Interviewer: How does a binder grip a surface that mixes lysine charges, an aromatic ring and exposed backbone? That is the problem at this site on a Clostridium GNAT family acetyltransferase.

The target sequence is: MSQYHLKILNRMNLSDYSKIYDYMGLVNTEDKFIVDLSYSSLENTGIIYHMLKNDNFNVCCKGGNQNEGLCITASRNKAN

The starting nanobody is: QVQLQESGGGSVQAGGSLRLSCVASGSISSIDLTDWYRQAPGKQRELVAGIFSNGTTNYGDFVKGRFTISRDNAKNTVYLQMDSLKPEDTAVYYCAANLEDRYGDPVTYWGHGTQVTVSS

Computed backbone of the complex, before any changes:
């Protein structure tokens, strides 16, 4: 079981999108993908959330209150 | 456990408006974000909009400012206001609640869906 951790500190660039897609390809049903958004990068929340949910990840998140960053946690459904 | 009930669907002419409601019950204080999906026949389900517990919202690109997601905490209800409706918006709309279980794993609960039909 692995946890893949990515931090987004600023406005996303092409490299950030590529990293997200690469991690999404690595995460299996026993893994977690964790994306930490700094307070200054919260504008990226919607895009990352849409990428994950459109690829059928379950998603939860914590933080994002006043002056806080946001932590997105995603996992795939277990196969059956 | 979270239970979701959608309402507000129906038939409308192109250019019209509808407001969908999603009422949540059960362990609602643990919900991290609530979203709306839609699925048209023969198509994959697609994310329409989401609202986070901190009030942050997001929208699918196809929305283009036509839809607004909002929340009434007193009623435990999330709304999707849909304006300038087009025939391609015809679909079943689902509400989903996203939270983590006691192990920190993401869990999604789904509503049963409400039909939206837009005539040209």
């Amino acid at each position: 079981m692995s946890q893949y951790h990515l931090k987004i500190l600023n406005r996303m660039n092409l490299s950030d999108y590529s990293k997200i897609y690469d991690y999404m390809g690595l995460v299996n049903t026993e893994d977690k993908f964790i994306v930490d958004l700094s307070y200054s990068s919260l504008e990226n929340t919607g895009i990352i959330y849409h990428m994950l949910k459109n690829d059928n990840f379950n998603v939860c998140c914590k933080g994002g209150n006043q002056n806080e960053g946001l932590c997105i946690t995603a996992s795939r459904n277990k196969a059956n | 456990q979270v239970q979701l009930q959608e309402s507000g669907g129906g038939s409308v002419q192109a250019g019209g408006s509808l407001r969908l409601s999603c009422v949540a019950s059960g362990s609602i204080s643990s919900i991290d974000l609530t979203d709306w999906y839609r699925q048209a026949p023969g198509k994959q389900r697609e994310l329409v909009a989401g609202i986070f517990s901190n009030g942050t919202t997001n929208y699918g690109d196809f929305v283009k400012g036509r839809f607004t997601i909002s929340r009434d905490n007193a009623k435990n209800t999330v709304y999707l206001q849909m304006d300038s409706l087009k025939p391609e918006d015809t679909a079943v709309y689902y509400c989903a609640a996203n939270l983590e279980d006691r192990y920190g794993d993401p869990v999604t609960y789904w509503g049963h869906g409400t039909q939206v039909t837009v005539s040209s």

Designer: It needs partners suited to each kind of chemistry. All structures and outcomes here are computed, not measured, and may be mistaken. Numbering is sequential along each chain, not an antibody scheme, and residues belong to the binder unless marked as target.

Interviewer: Take p.Asp32Glu/p.Asn98Gln/p.Thr108Arg. Asp32 meets target Cys61 and Lys62, while Asn98 and Thr108 hydrogen-bond to target Lys53 and Asn58, respectively.

Designer: This design is expected to be a much weaker binder, with no reliable pose. Longer side chains may overshoot their polar partners.

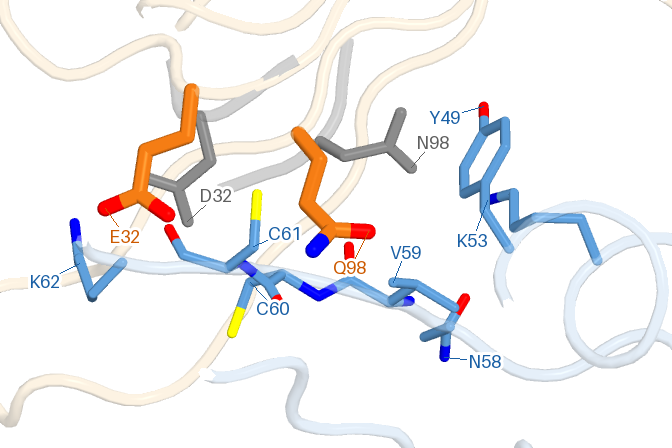
Replacements p.Asp32Glu/p.Asn98Gln overlaid on the starting pose near target Lys53 and Cys61, with old side chains gray, new ones orange and target residues blue. Dashes in these pictures mark polar contacts in a single prediction; some don't hold up in repeat predictions, and the text doesn't count them.

Interviewer: What about p.Asn58Ser/p.Glu100Trp/p.Tyr103Arg? Asn58 contacts target Gly46, Tyr49 and His50. In CDR3, Glu100 rests against target Cys60 and Lys62, and Tyr103 grazes target Lys32.

Designer: Together they are predicted to strengthen binding, and this becomes the parent sequence for further replacements. Ser58 keeps the hydrogen bond to target His50, and Trp100 covers target Cys60, Cys61, Lys62 and Thr73. Its broad ring may offset Arg103's proximity to positive target Lys78 and Asp32's lost salt bridge to target Lys62, though no replacement is isolated.

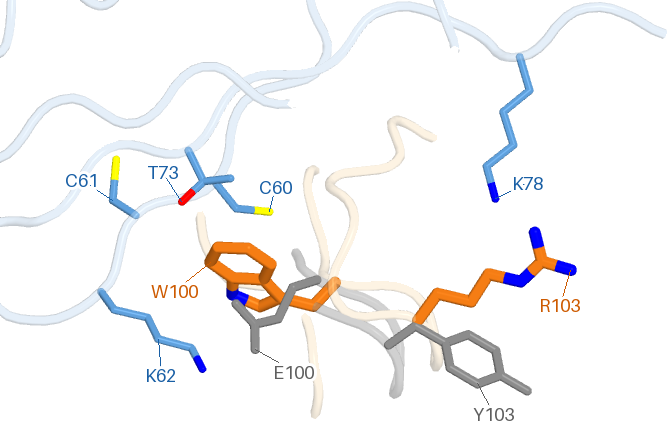
Replacements p.Glu100Trp/p.Tyr103Arg with target Cys60, Lys62, Thr73 and Lys78.

Interviewer: And p.Asp32Gly/p.Asp35Glu/p.Tyr59Phe? Asp32 hydrogen-bonds to the target Cys61 backbone, Asp35 engages target Tyr49 and Lys53, and Tyr59 brushes target His50.

Designer: Predicted binding is about unchanged, so the parent sequence stays. Glu35 preserves the acid's contacts, and Phe59's backbone bonds to target His50. Gly32 loses its hydrogen bond, so gains and losses may cancel.

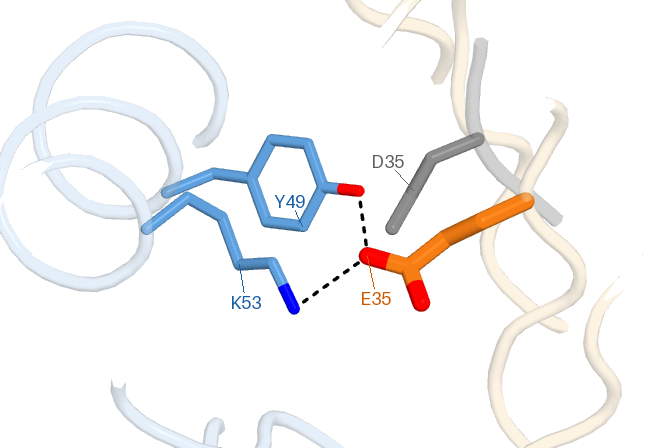
Replacement p.Asp35Glu with target Tyr49 and Lys53.

Interviewer: In p.Gly104Asn/p.Asp105Tyr, both original residues hold target Lys32, Gly104 through its backbone and Asp105 through a salt bridge. What happens?

Designer: The pair is predicted to weaken binding sharply, leaving no dependable pose. Losing the charge partner for that lysine is a plausible cause.

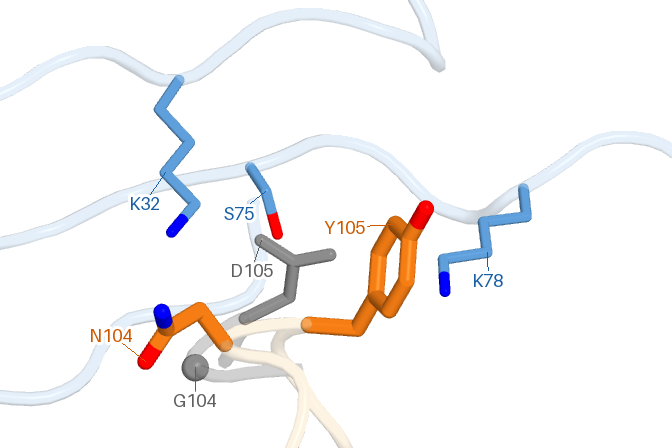
Replacements p.Gly104Asn/p.Asp105Tyr overlaid on the parent pose near target Lys32 and Lys78.

Interviewer: Consider p.Asn54Tyr/p.Asn98Lys. These asparagines hydrogen-bond to the target Gly64 backbone and target Lys53, respectively.

Designer: A far weaker binder is expected, and its placement is uncertain. Lys98 could repel the target lysine, and tyrosine may crowd the target loop.

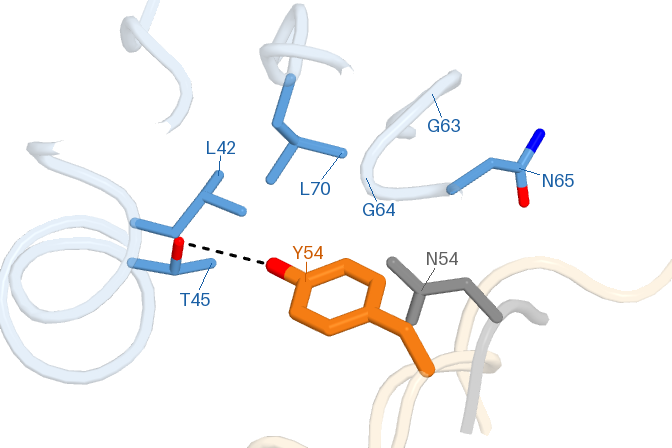
Replacement p.Asn54Tyr with target Gly63, Gly64 and Asn65.

Interviewer: How does p.Leu33Phe/p.Leu99Trp fare? Leu33 leans on target Tyr49, and Leu99 just reaches target Cys60.

Designer: Binding is predicted to weaken greatly. No convincing complex emerges, perhaps because the larger rings disturb the binder's loops.

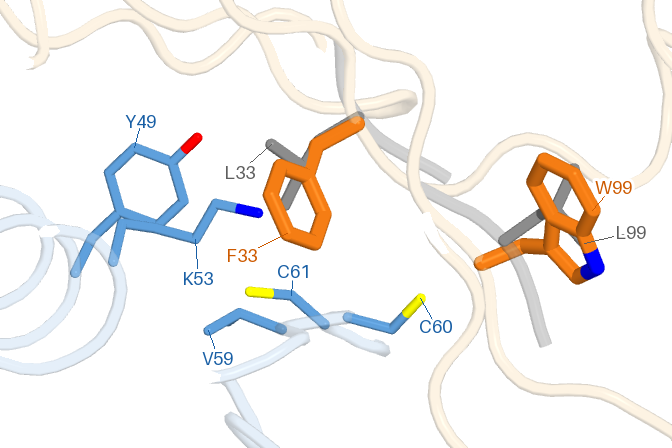
Replacements p.Leu33Phe/p.Leu99Trp overlaid on the parent pose near target Tyr49 and Cys60.

Interviewer: What of p.Asp32Glu/p.Trp100Glu? Both original residues lie against target Cys60 and Cys61, with Trp100 also reaching target Lys62 and Thr73.

Designer: It is expected to bind about equally well and is not carried forward. Both glutamates form salt bridges with target Lys62, and Glu32 keeps the bond to the target Cys61 backbone. Charge pairing may compensate for the lost ring.

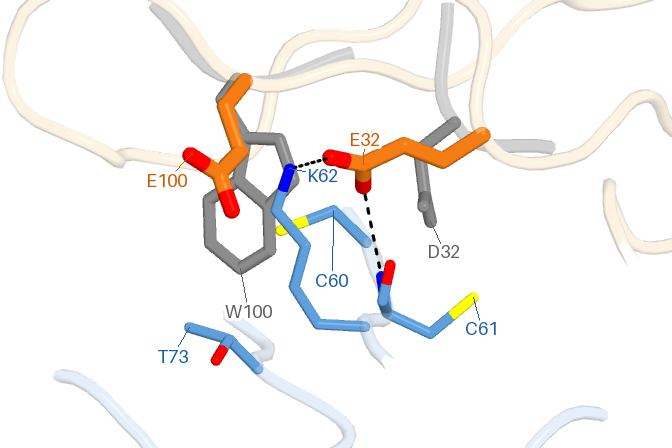
Replacements p.Asp32Glu/p.Trp100Glu with target Cys60, Cys61 and Lys62.

Interviewer: Then p.Asp32Tyr/p.Leu33Asn/p.Gly104Asp, where the original partners include target Cys61, Tyr49 and Lys32, respectively?

Designer: That is expected to be a much weaker binder, without a trustworthy pose. Tyr32 may forfeit a hydrogen bond, and polar Asn33 may suit the target's ring poorly.

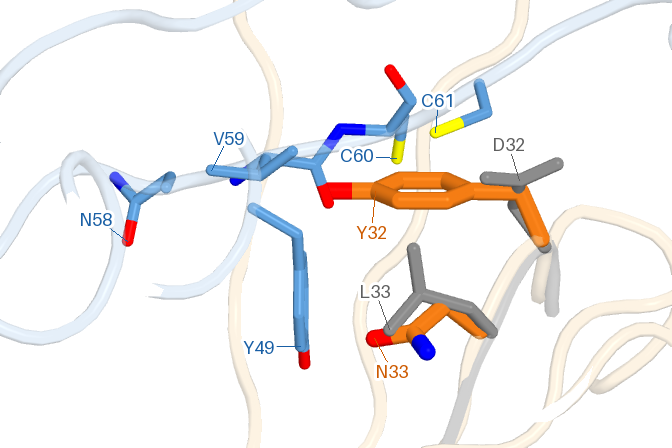
Replacements p.Asp32Tyr/p.Leu33Asn overlaid on the parent pose near target Tyr49 and Cys61.

Interviewer: And p.Trp100Phe/p.Pro106Ile? Trp100 and Pro106 both cover the target's strands, the proline touching target Asn58, Val59, Cys60, Thr73 and Ala74.

Designer: These are predicted to weaken binding severely, and the new contacts are unresolved. Proline's rigidity may shape CDR3, although the smaller ring at position 100 could also matter.

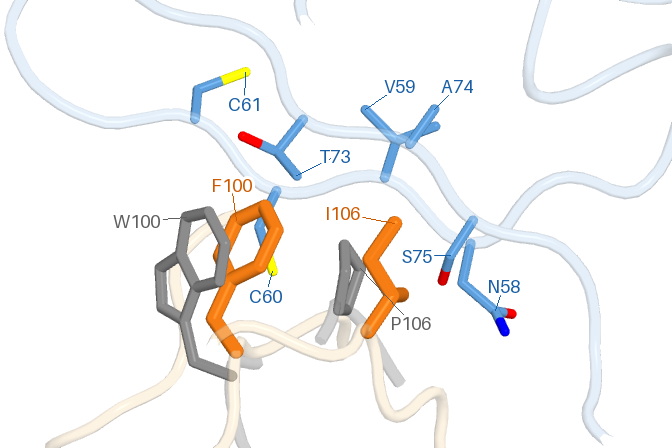
Replacements p.Trp100Phe/p.Pro106Ile overlaid on the parent pose near target Val59, Cys60 and Thr73.

Interviewer: Take p.Asn98Met/p.Val107Leu/p.Thr108Asn. Asn98 and Thr108 hydrogen-bond to target Lys53. Thr108 also bonds to target Asn58, which Val107 skims.

Designer: A much weaker binder is expected, with no settled pose. Methionine cannot reproduce asparagine's hydrogen bonding, so this polar network may unravel.

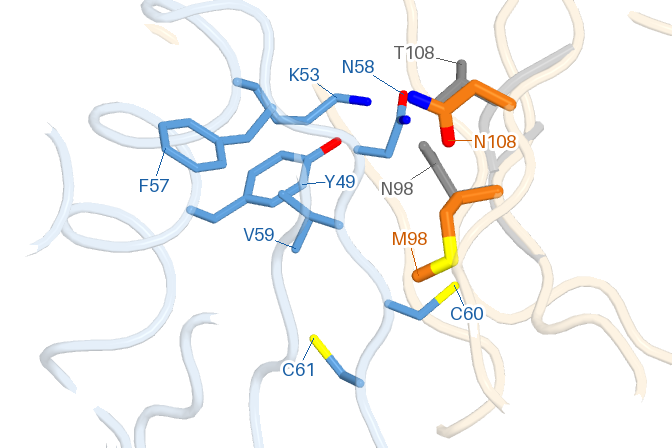
Replacements p.Asn98Met/p.Thr108Asn overlaid on the parent pose near target Lys53 and Asn58.

Interviewer: What follows from p.Leu33His/p.Trp100Phe/p.Gly104Gln? The original residues meet target Tyr49, the target strands and target Lys32, respectively.

Designer: The combination is predicted to weaken binding greatly. Reduced nonpolar packing is possible, but without a credible pose the cause stays open.

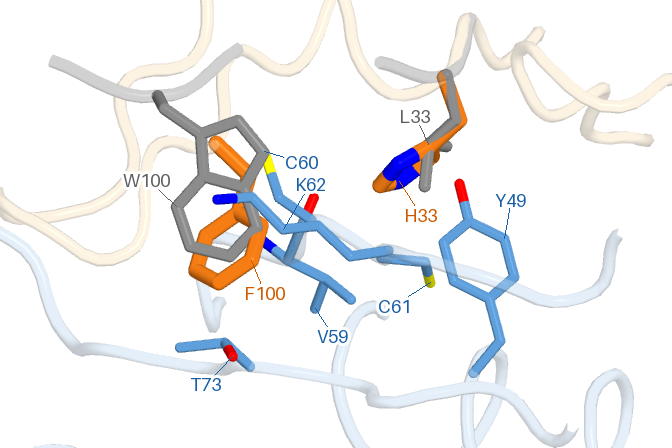
Replacements p.Leu33His/p.Trp100Phe overlaid on the parent pose near target Tyr49, Cys60 and Lys62.

Interviewer: How about p.Gly50Arg/p.Asp105Tyr? Gly50 lightly contacts target Tyr49, and Asp105 pairs with target Lys32.

Designer: It is expected to be a far weaker binder and cannot be placed reliably. The acid at 105 is again missing, and arginine may crowd the target helix.

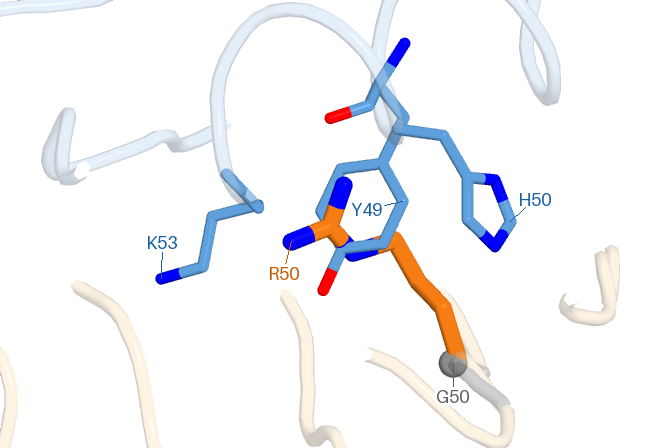
Replacement p.Gly50Arg overlaid on the parent pose near target Tyr49, His50 and Lys53.

Interviewer: And p.Asp35Gly/p.Leu99Phe? Asp35 links target Tyr49 and Lys53, while Leu99 grazes target Cys60.

Designer: Binding is predicted to weaken markedly, with no clear pose. Glycine removes the carboxylate that Glu35 preserves, a likely cost, though added bulk at 99 may contribute.

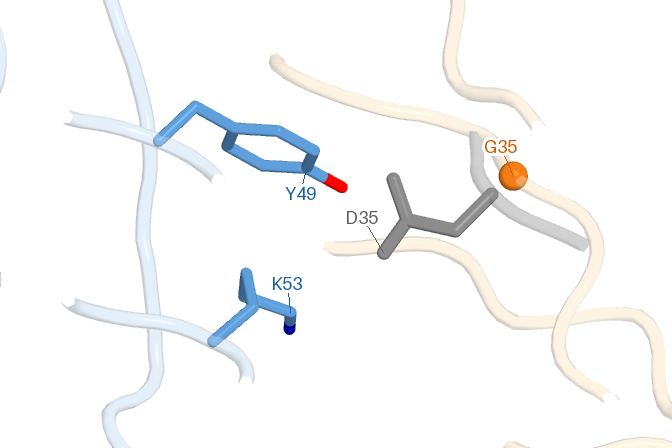
Replacement p.Asp35Gly overlaid on the parent pose near target Tyr49 and Lys53.

Interviewer: Consider p.Asp32Glu/p.Gly104Ala. Asp32 bonds to the target Cys61 backbone, and Gly104's backbone to target Lys32.

Designer: This is expected to be a much weaker binder, its pose undetermined. The contacts do not explain why. Glu32 is tolerated alongside Glu100, so the trouble may be its pairing with Trp100, or the alanine.

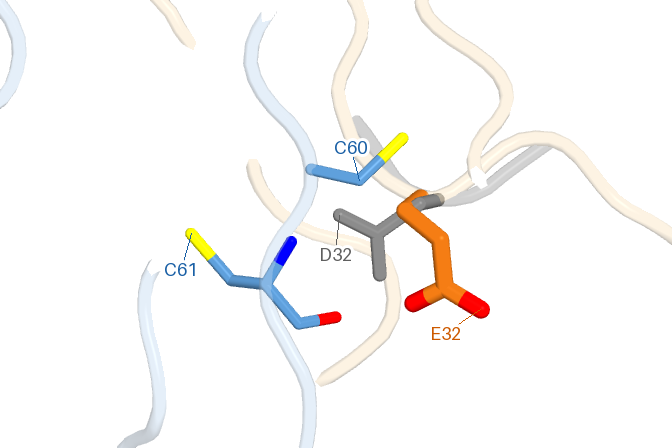
Replacement p.Asp32Glu overlaid on the parent pose near target Cys60 and Cys61.

Interviewer: What about p.Ser58Arg/p.Pro106Ala? Ser58 meets target Gly46 and His50, and Pro106 sits on the target strands.

Designer: They are predicted to weaken binding substantially, giving no reliable arrangement. Arginine may be too large beside the helix, while alanine offers less packing and rigidity than proline.

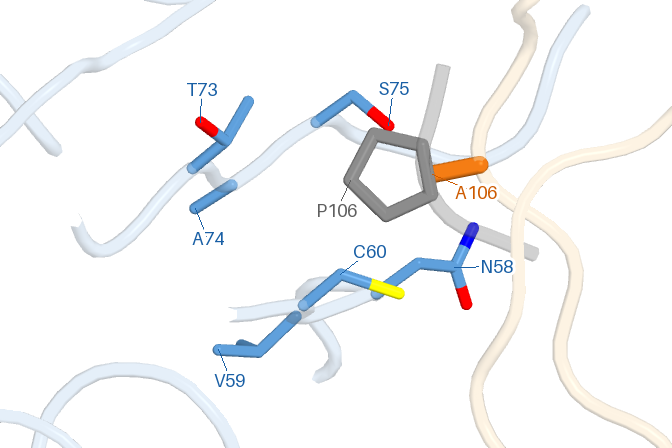
Replacement p.Pro106Ala overlaid on the parent pose near target Asn58, Cys60 and Thr73.

Interviewer: And p.Asp35Tyr/p.Phe52Asn/p.Asp105Leu? The aspartates pair with target Lys53 and Lys32, and Phe52 nestles against target Thr45, Tyr49 and Cys61.

Designer: A far weaker binder is expected, with its contacts uncertain. Giving up both charge pairing and aromatic packing probably costs too much.

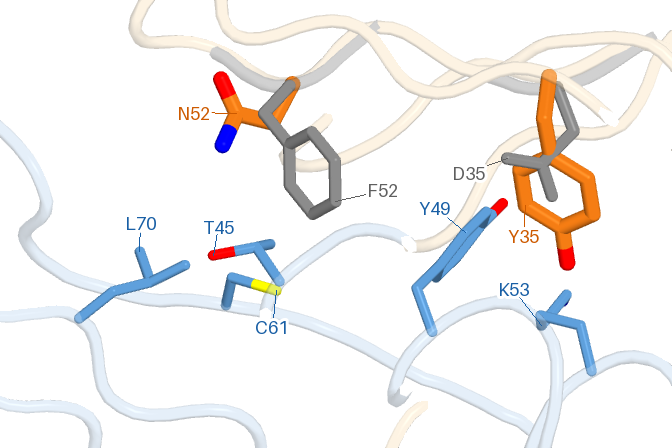
Replacements p.Asp35Tyr/p.Phe52Asn overlaid on the parent pose near target Thr45, Tyr49 and Lys53.

Interviewer: How does p.Leu33Ile/p.Gly104Asn fare? Leu33 rests on target Tyr49, and Gly104's backbone bonds to target Lys32.

Designer: The pair is predicted to strengthen binding greatly and joins the parent sequence. Both contacts persist, and Asn98 gains a hydrogen bond to target Tyr49. Subtle loop reshaping may help, but the contacts hardly explain so large a gain, and neither replacement can take sole credit. Asn104's presence here also points to Tyr105 as the likelier problem in their earlier pairing.

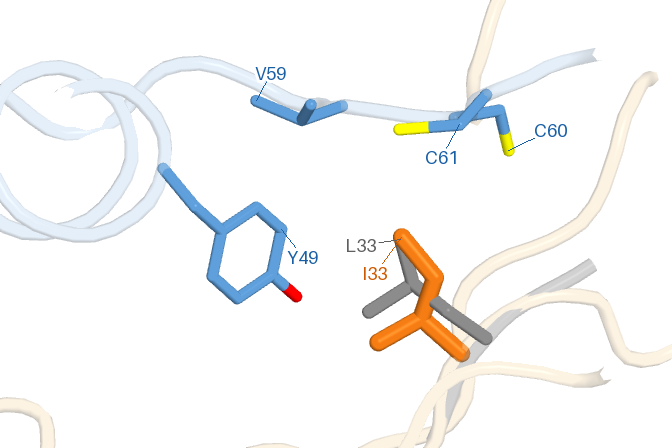
Replacement p.Leu33Ile with target Tyr49, Val59, Cys60 and Cys61.

Interviewer: Which design comes out best overall?

Designer: The one carrying p.Leu33Ile/p.Asn58Ser/p.Glu100Trp/p.Tyr103Arg/p.Gly104Asn. It is expected to be a much stronger binder than the starting nanobody, with moderate confidence in its modelled interface.

Its sequence is: QVQLQESGGGSVQAGGSLRLSCVASGSISSIDITDWYRQAPGKQRELVAGIFSNGTTSYGDFVKGRFTISRDNAKNTVYLQMDSLKPEDTAVYYCAANLWDRRNDPVTYWGHGTQVTVSS

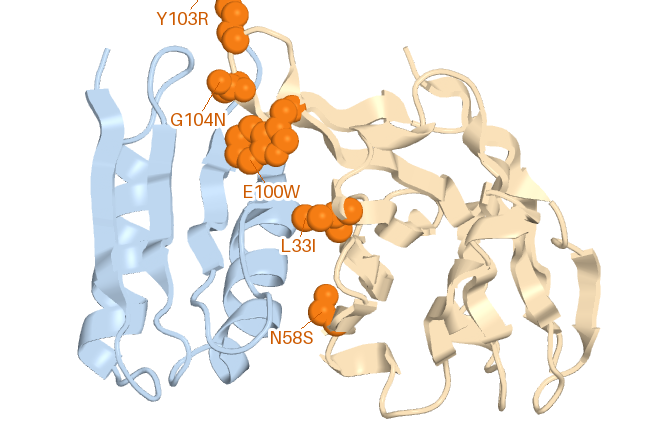
The whole final complex, with the target pale blue, the binder pale orange and side chains that differ from the start as orange spheres.

Interviewer: So what does this target want from a binder?

Designer: The predictions favor nonpolar Ile33 and Phe52 against target Tyr49, and acids at 35 and 105 facing target Lys53 and Lys32. On the strands they favor Pro106 and Trp100, although glutamates at both 32 and 100 do about as well in one design. Compact polar residues at 32, 54, 58, 98 and 108 supply hydrogen bonds, and Asn104 contributes through its backbone.

Because the replacements come in groups, the warnings are inferences. The predictions favor keeping those acids, the proline and the hydrogen bonding at 98, while avoiding polar or aromatic residues at 33, large rings at 99, and new positive charges beside the target helix.